A nanobody against Immunity protein 51

The starting design is a nanobody modelled against Immunity protein 51 from Actinomycetes, possibly a single domain of it, and it sits on the target mainly through CDR2 and CDR3. All structures and binding effects here are inferred by computation, and none has been measured.

Target: MPFLVVERDQFVARFPASPADDLEQLEDQDFYVTLTGGPTYYATVMTLGAIDAALRRWAVTGEAAGGRYFFTTDLVITPRPGLTAMIDAIEGLVREGEIGGACQVIPDPT

Starting design: QVQLQESGGGLVQAGGSLRLSCAASGRTSIIRLMGWFRQAPGKEREFVAAVVRLSDKAYYADSVKGRFTISRDNAKNTVFLQMNSLKPEDTAVYYCAGMVNIGNLFNPNDYDYWGKGTQVTVSS

Predicted structure:
Amino acid sequence: MPFLVVERDQFVARFPASPADDLEQLEDQDFYVTLTGGPTYYATVMTLGAIDAALRRWAVTGEAAGGRYFFTTDLVITPRPGLTAMIDAIEGLVREGEIGGACQVIPDPT
Amino acid sequence: QVQLQESGGGLVQAGGSLRLSCAASGRTSIIRLMGWFRQAPGKEREFVAAVVRLSDKAYYADSVKGRFTISRDNAKNTVFLQMNSLKPEDTAVYYCAGMVNIGNLFNPNDYDYWGKGTQVTVSS
Repeated sequence: MPFLVVERDQFVARFPASPADDLEQLEDQDFYVTLTGGPTYYATVMTLGAIDAALRRWAVTGEAAGGRYFFTTDLVITPRPGLTAMIDAIEGLVREGEIGGACQVIPDPT
Repeated sequence: QVQLQESGGGLVQAGGSLRLSCAASGRTSIIRLMGWFRQAPGKEREFVAAVVRLSDKAYYADSVKGRFTISRDNAKNTVFLQMNSLKPEDTAVYYCAGMVNIGNLFNPNDYDYWGKGTQVTVSS
């Protein structure tokens, strides 16, 4: 199965990874978040370190006007790496009713 | 409109390496991620690797992780698949694909644009 799955009371988060990955070192990860009885959202969860690394690379390659901005849709930023921190952030967005304003609705990946 | 063209396929001995290229042309800025799929005779098209355009996050099928590396060159609108330590079971037609409307990155039906494919044959 290509998705790993984390279940919480209000949602199921699915994300592409393998069991061999070091999940608590993740700094950039895409999630499919399905609300219980509700839609599926796409979220890109990144640390500040991952964003900085992208901006530094773009300063060399010329992308994003030489790294003068970072932009992607559905972005959620966490201060700490790892699956635990990322799922906690998603759970916060869901509990506060903010995920619908922050992230795009997509078809259920299953 | 987006057009995708693969190159770099061929015949190689087991343990060898190949580098596939996928050149994208047209309105390539609408593509959210680029991926590689492969199809062996009598099997369904299966996910190999994908790279997210803006973050450079890469995803790999478990069967190729550690042996294959996906990368891209945005200045040339080109995506690469470096395939090392090739095995006979890697023999397939390899397809480049682009996803515009984000969906399940493992599902070929969620990719909007496809190349014509390039044959990779790994002899034992």

Numbering is sequential along each chain, with no antibody scheme, and residues are the binder's unless marked as the target's. CDR2 lies against the target's strand residues D28 and D30 and reaches its helical R57. CDR3 covers the target's P2, F3, P16, Y32, Y42 and I106. R32 of CDR1 and the framework residues K65 and R72 add salt bridges.

The first candidate is L54A/L105H/F106P. L54 rests on target T72, L105 on target P16, and F106 on target P2, F3 and P16. It is predicted to bind far worse than the start. No reliable pose emerges, perhaps because so much nonpolar contact is removed at once.

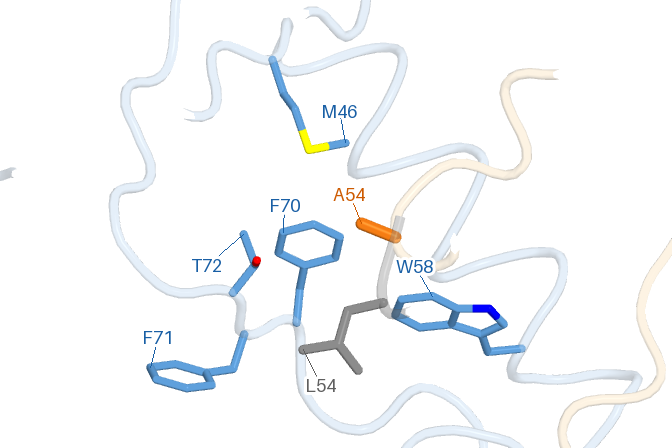
L54A near target F70, F71 and T72, with the old side chain gray, the new one orange and target residues blue. Dashes in these pictures mark polar contacts in a single prediction; some don't hold up in repeat predictions, and the text doesn't count them.

Next is V52A/Y59N/N104K. V52 grazes target D30, Y59 hydrogen-bonds to that aspartate and lies against target P16, and N104 contacts target F3 and P109. Predicted affinity is far lower. The model cannot place the binder with confidence, so the cost cannot be traced to one substitution.

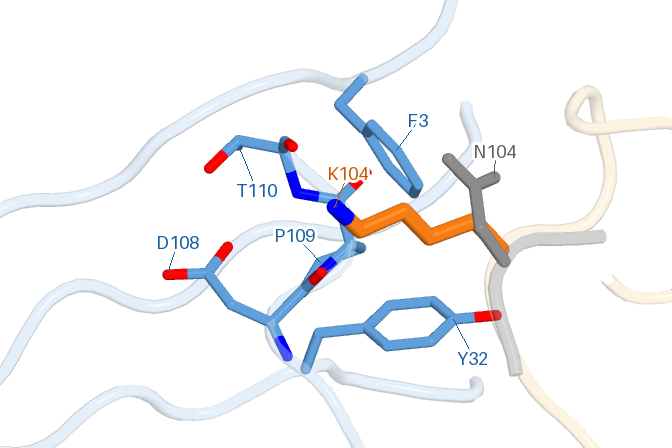
N104K, overlaid on the earlier pose, near target F3, Y32 and P109.

V52R/S55N changes the same valine along with S55, which hydrogen-bonds to target D28 and touches target M46. The prediction is about level with the start. R52 forms a salt bridge with target D30 and hydrogen-bonds to target Y42 and T44. These gains may be offset as position 55 leaves target D28 and R32 loses its salt bridge.

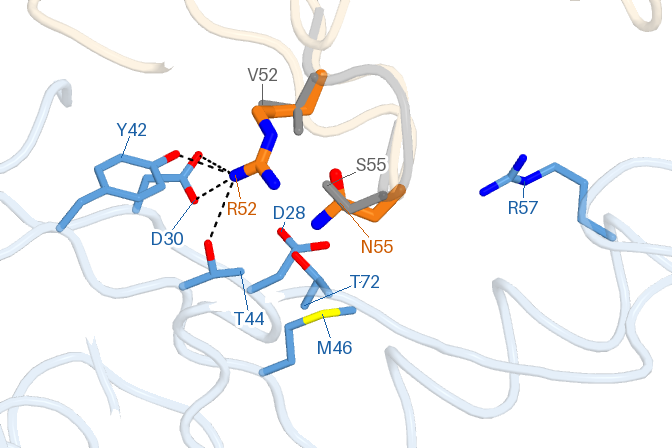
V52R/S55N near target D28, D30, Y42 and T44.

V52I/I102L/F106W alters V52, F106 and I102, which nestles against target Y42 and I106. It scores far below the start in the prediction, with no dependable pose. All the new side chains are still hydrophobic, which suggests that shape matters too.

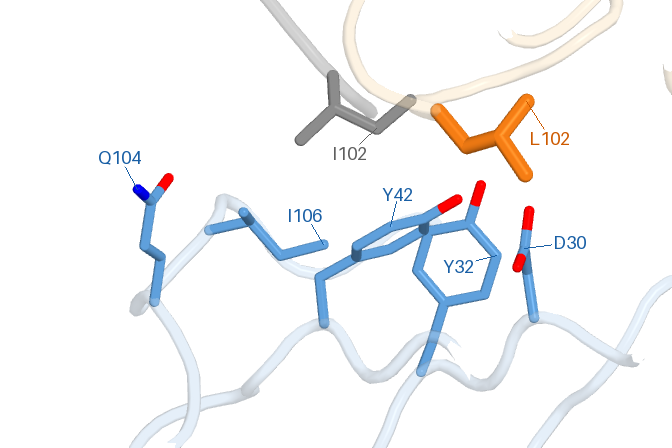
I102L near target Y42 and I106.

In R32N/K57H, the arginine being replaced bonds to target T73 and D74, and the lysine holds the backbone of target D28. This candidate is predicted to bind worse. H57 keeps the backbone bond, while N32 makes no lasting contact, so the shortened CDR1 side chain is the likelier cause.

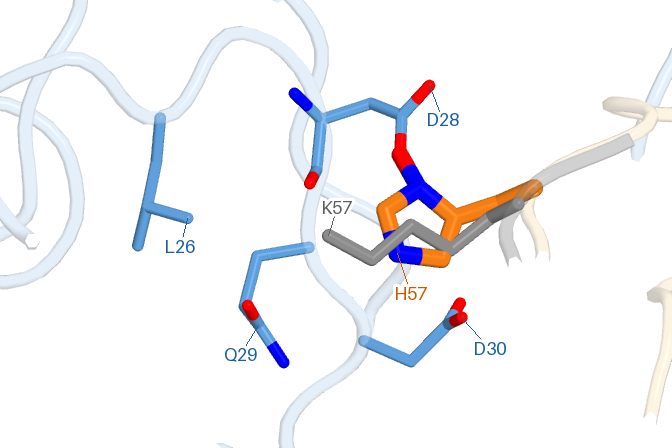
K57H near target D28 and Q29.

L54R/D56Y/N104F gives up L54 on target T72, the salt bridge from D56 to target R57, and N104's bond to the backbone of target P109. Predicted affinity hardly moves. R54 leans on target W58, Y56 hydrogen-bonds to target E63, and F104 meets target F3, Y32 and I106, plausibly making up for the losses.

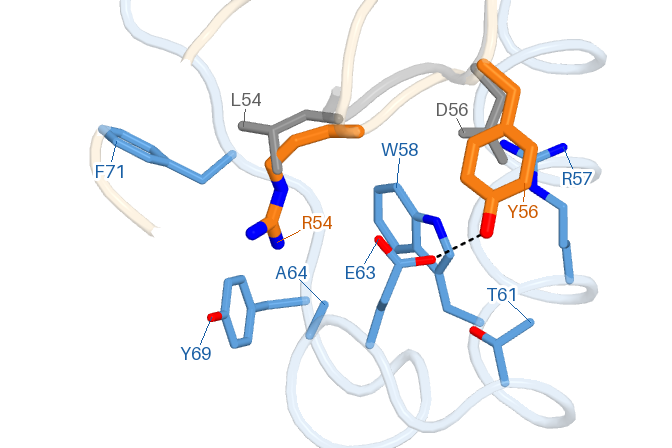
L54R/D56Y near target R57, W58 and E63.

I30D/L54Y/S55R changes I30, which has no consistent contact, L54 on target T72, and S55 beside target D28 and M46. It comes out ahead in the prediction and becomes the running best. Y54 lies on target W58, and R55 forms salt bridges with target D28 and D30, a natural match for these neighboring acids. The binder's new D30 stays out of contact.

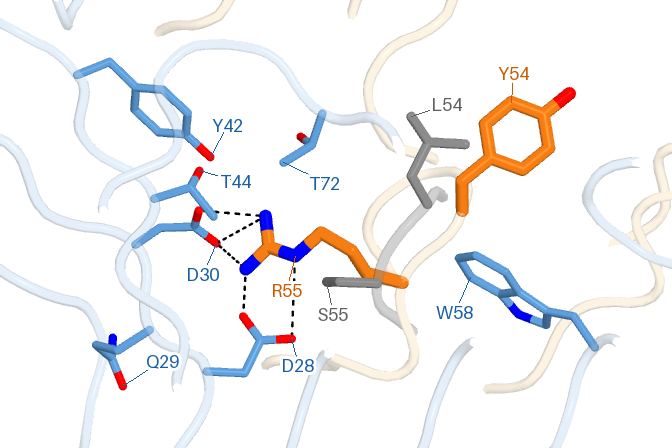
L54Y/S55R near target D28, D30 and W58.

Y54L/R55S takes the tyrosine off target W58 and the arginine off the acidic pair, leaving I30D in place. Predicted affinity falls below the running best. L54 still reaches target W58, but S55 offers target D28 only a hydrogen bond. Positions 54 and 55 therefore carry a benefit together, though their shares are not separated.

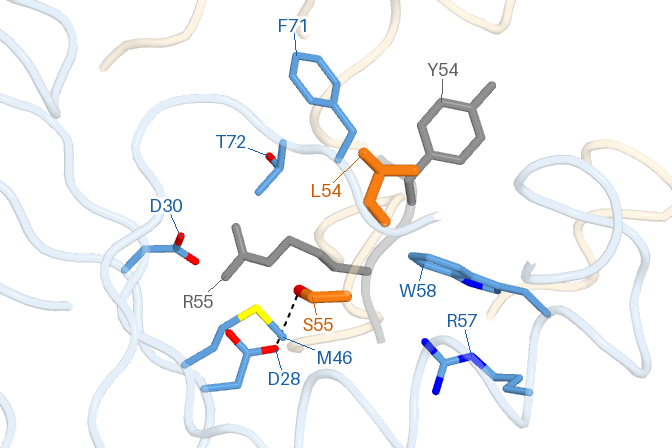
Y54L/R55S near target D28, D30 and W58.

R32L/Y59K/I102R replaces the residues facing target D74, D30 and Y42, respectively. It is predicted to bind much worse, and no trustworthy pose is found. Losing the Y59 ring and putting a charge on I102's nonpolar patch are both plausible causes.

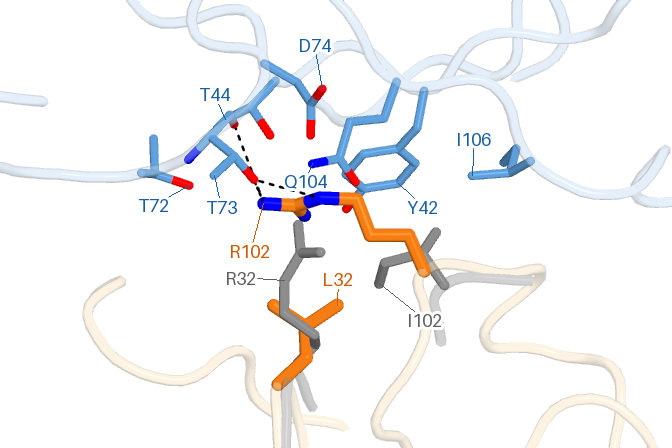
R32L/I102R near target Y42, D74 and I106.

K57Y/F106K changes the lysine at target D28 and the phenylalanine on target P2, F3 and P16. It comes out far behind in the prediction. Neither new residue keeps a stable contact, the binder shifts, and Y59 lets go of target D30. A charged lysine probably suits the proline and phenylalanine surface poorly.

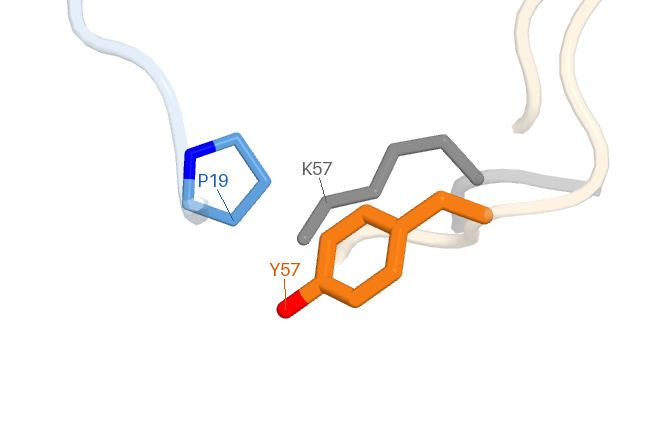
K57Y near target P19, with the old binder overlaid on the new pose.

R55H/D56N/N104Q alters R55 at the acidic pair, D56 at target R57, and N104 at target F3 and P109. Predicted affinity is lower. H55 hydrogen-bonds to both acids, N56 turns to target E63, and Q104 lacks the backbone bond to target P109. Trading salt bridges for neutral bonds may contribute.

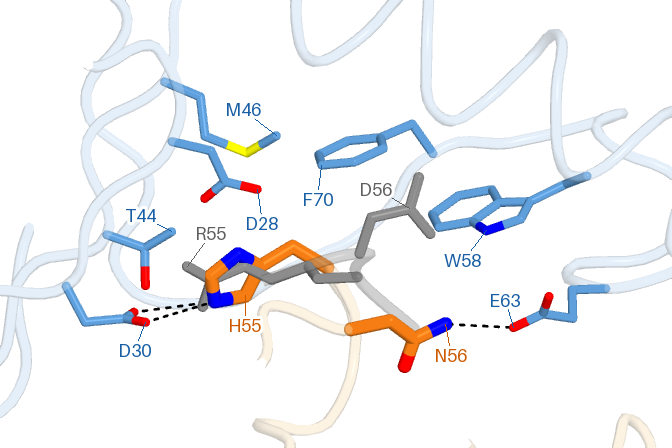
R55H/D56N near target D28, D30 and E63.

R55H/F106I makes the same substitution at the acidic pair and replaces the ring on target P2, F3 and P16. It ties with the running best in the prediction. H55 bonds to both acids and fits against target T44, M46 and F70, while I106 keeps only target F3. Histidine thus seems tolerable at 55, which points to D56N or N104Q in the previous candidate.

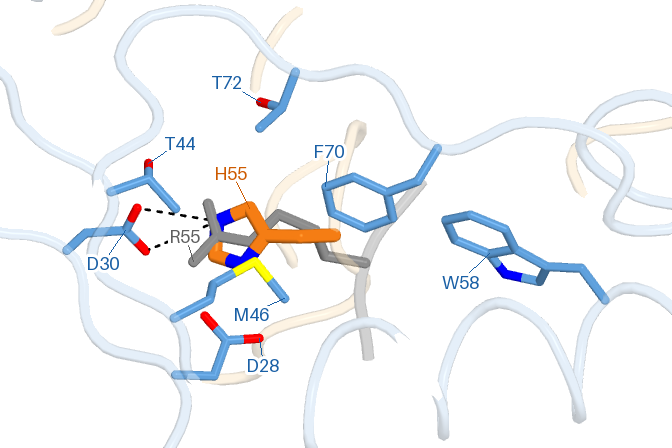
R55H near target D28, D30, M46 and F70.

Y59H/L105Y changes Y59, bonded to the side chain and backbone of target D30, and L105, whose backbone bonds to target Y32. Both touch target P16. The candidate is predicted to bind far worse. H59 keeps only the side-chain bond, and Y105 stays on target P16 but loses its backbone bond, so both loops appear less well anchored.

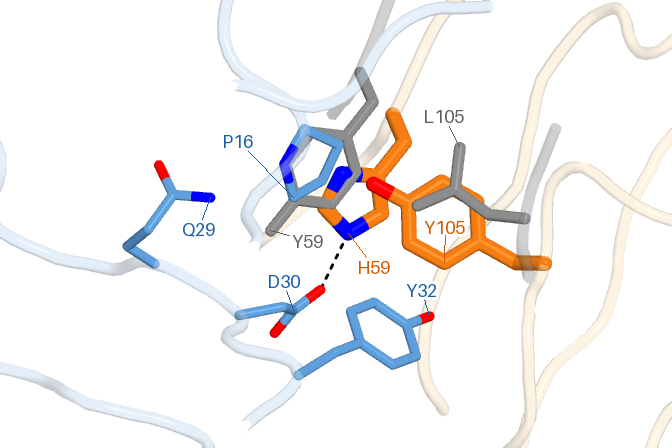
Y59H/L105Y near target P16, D30 and Y32.

Y54L/R55S/G103R again removes the residues on target W58 and the acids, and adds a side chain at G103, whose backbone bonds to target Y32. Predicted affinity drops steeply. R103 keeps that bond, but the pose moves and I102 leaves target I106. The drop exceeds that of Y54L/R55S alone, suggesting that arginine fits poorly here.

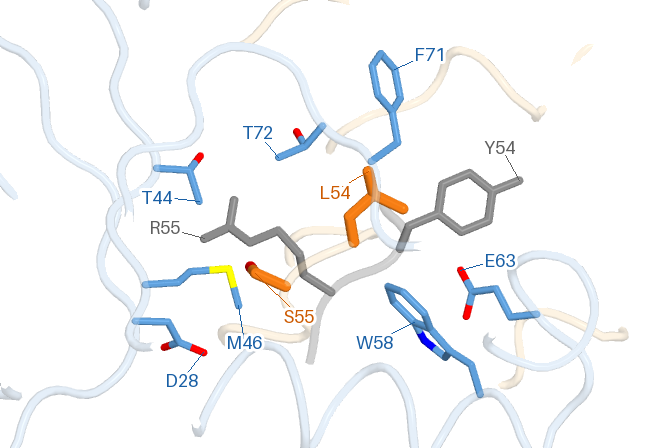
Y54L/R55S near target D28, M46 and W58.

Y59H/F106V replaces the tyrosine at target D30 and the phenylalanine on target P2, F3 and P16. It scores far below the running best in the prediction. H59 again lacks the bond to the backbone of target D30, and V106 touches only target M1 and F3. Since isoleucine at 106 seemed tolerable, Y59H is the stronger suspect.

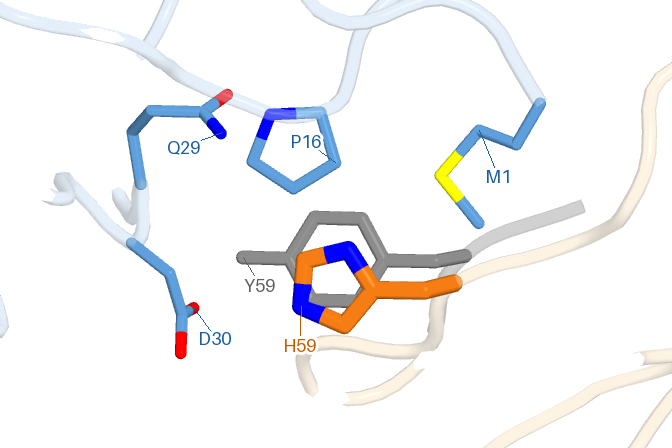
Y59H near target M1, P16 and D30.

R32M/V52T/N104Q changes the residues at target D74, D30 and P109, respectively. It is predicted to bind much worse. M32 only brushes target T73, T52 remains marginal, and Q104 leaves target F3 and bonds to the backbone of target P107. I102 also slips off target I106, so weaker CDR1 contact and a disturbed CDR3 may add together.

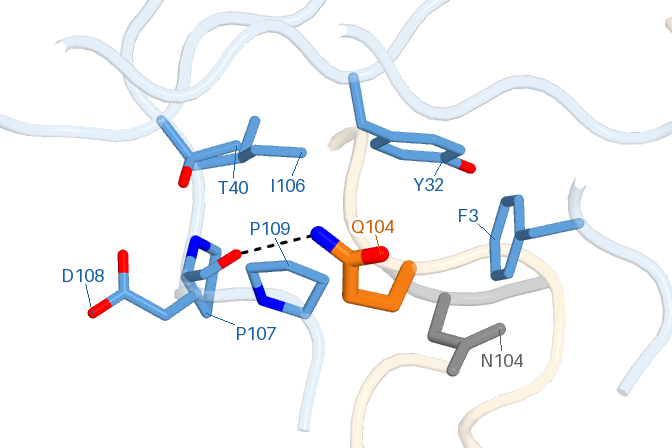
N104Q near target F3, Y32, P107 and P109.

Y54L/N101E/G103Y alters Y54 on target W58, N101, which has no regular partner, and G103 beside target Y32. It comes out behind in the prediction. L54 stays on target W58 and E101 skims target Q104. Y103 settles on target I106 and P107, while I102 loses target I106 and L105 its backbone bond. Bulk at 103 again seems to unsettle its neighbors.

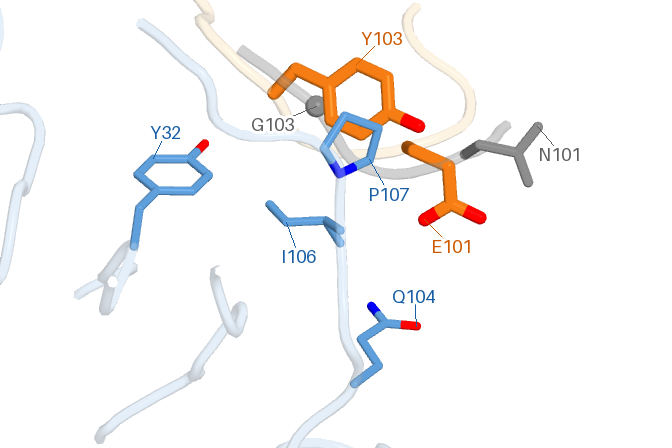
N101E/G103Y near target Y32, Q104, I106 and P107.

V52W/K57R/L105R changes V52 near target D30, K57 on target D28, and L105 on target P16. Predicted affinity is far lower. Without a credible pose the cause is uncertain, though each new side chain is larger and could crowd the interface.

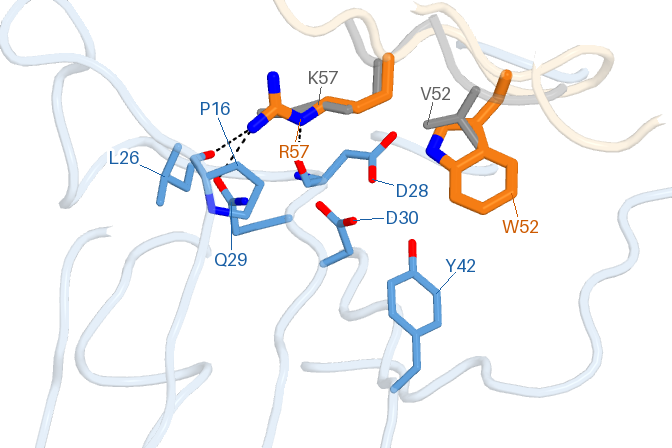
V52W/K57R near target D28, D30 and Y42.

R32Y/R55K replaces the arginine at target T73 and D74 and the arginine at target D28 and D30. It is predicted to bind better and becomes the running best. The binder's Y32 lies against target Y42 and hydrogen-bonds to it. K55 keeps the salt bridges and adds contact with target M46 and F70. Either substitution, or both, could supply the gain.

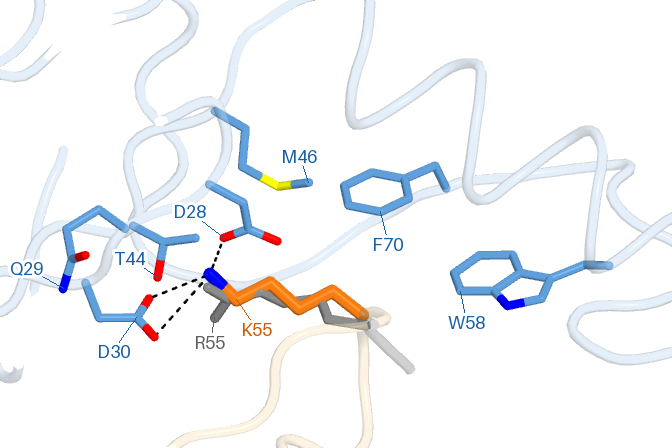
R55K near target D28, D30, M46 and F70.

That candidate is the best overall, carrying I30D/R32Y/L54Y/S55K relative to the start. It is predicted to bind far better than the starting design, with a confidently modelled interface.

Final design: QVQLQESGGGLVQAGGSLRLSCAASGRTSDIYLMGWFRQAPGKEREFVAAVVRYKDKAYYADSVKGRFTISRDNAKNTVFLQMNSLKPEDTAVYYCAGMVNIGNLFNPNDYDYWGKGTQVTVSS

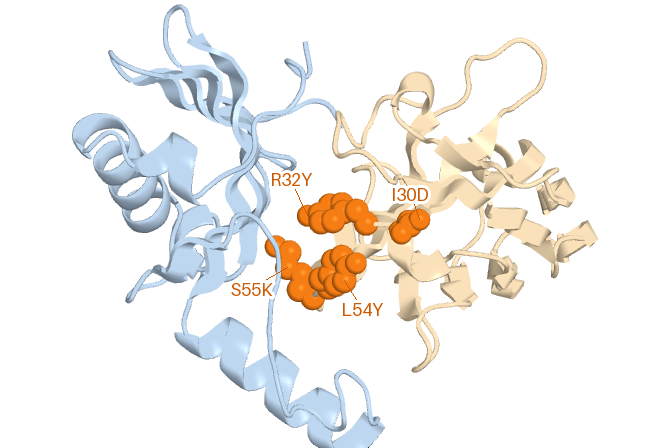
The final complex, with the target pale blue, the binder pale orange and side chains that differ from the start as orange spheres.

Since substitutions always came in groups, what this target wants at each position is an inference. The predictions favor a positive side chain at 55 for target D28 and D30, ideally one that also lies along target M46 and F70. They favor tyrosine at 54 by target W58 and F71, and tyrosine at 32 against target Y42. They also favor keeping Y59, which bonds to target D30 and covers target P16, with K57 on the backbone of target D28 and D56 paired with target R57.

In CDR3, the predictions favor isoleucine at 102, glycine at 103, leucine at 105 and a hydrophobic residue such as phenylalanine at 106, preserving the backbone bonds to target Y32. Asparagine suits 104, though phenylalanine appears tolerable. They disfavor replacing Y59, adding bulk at 103, and placing charges on the nonpolar surface under 102, 105 and 106.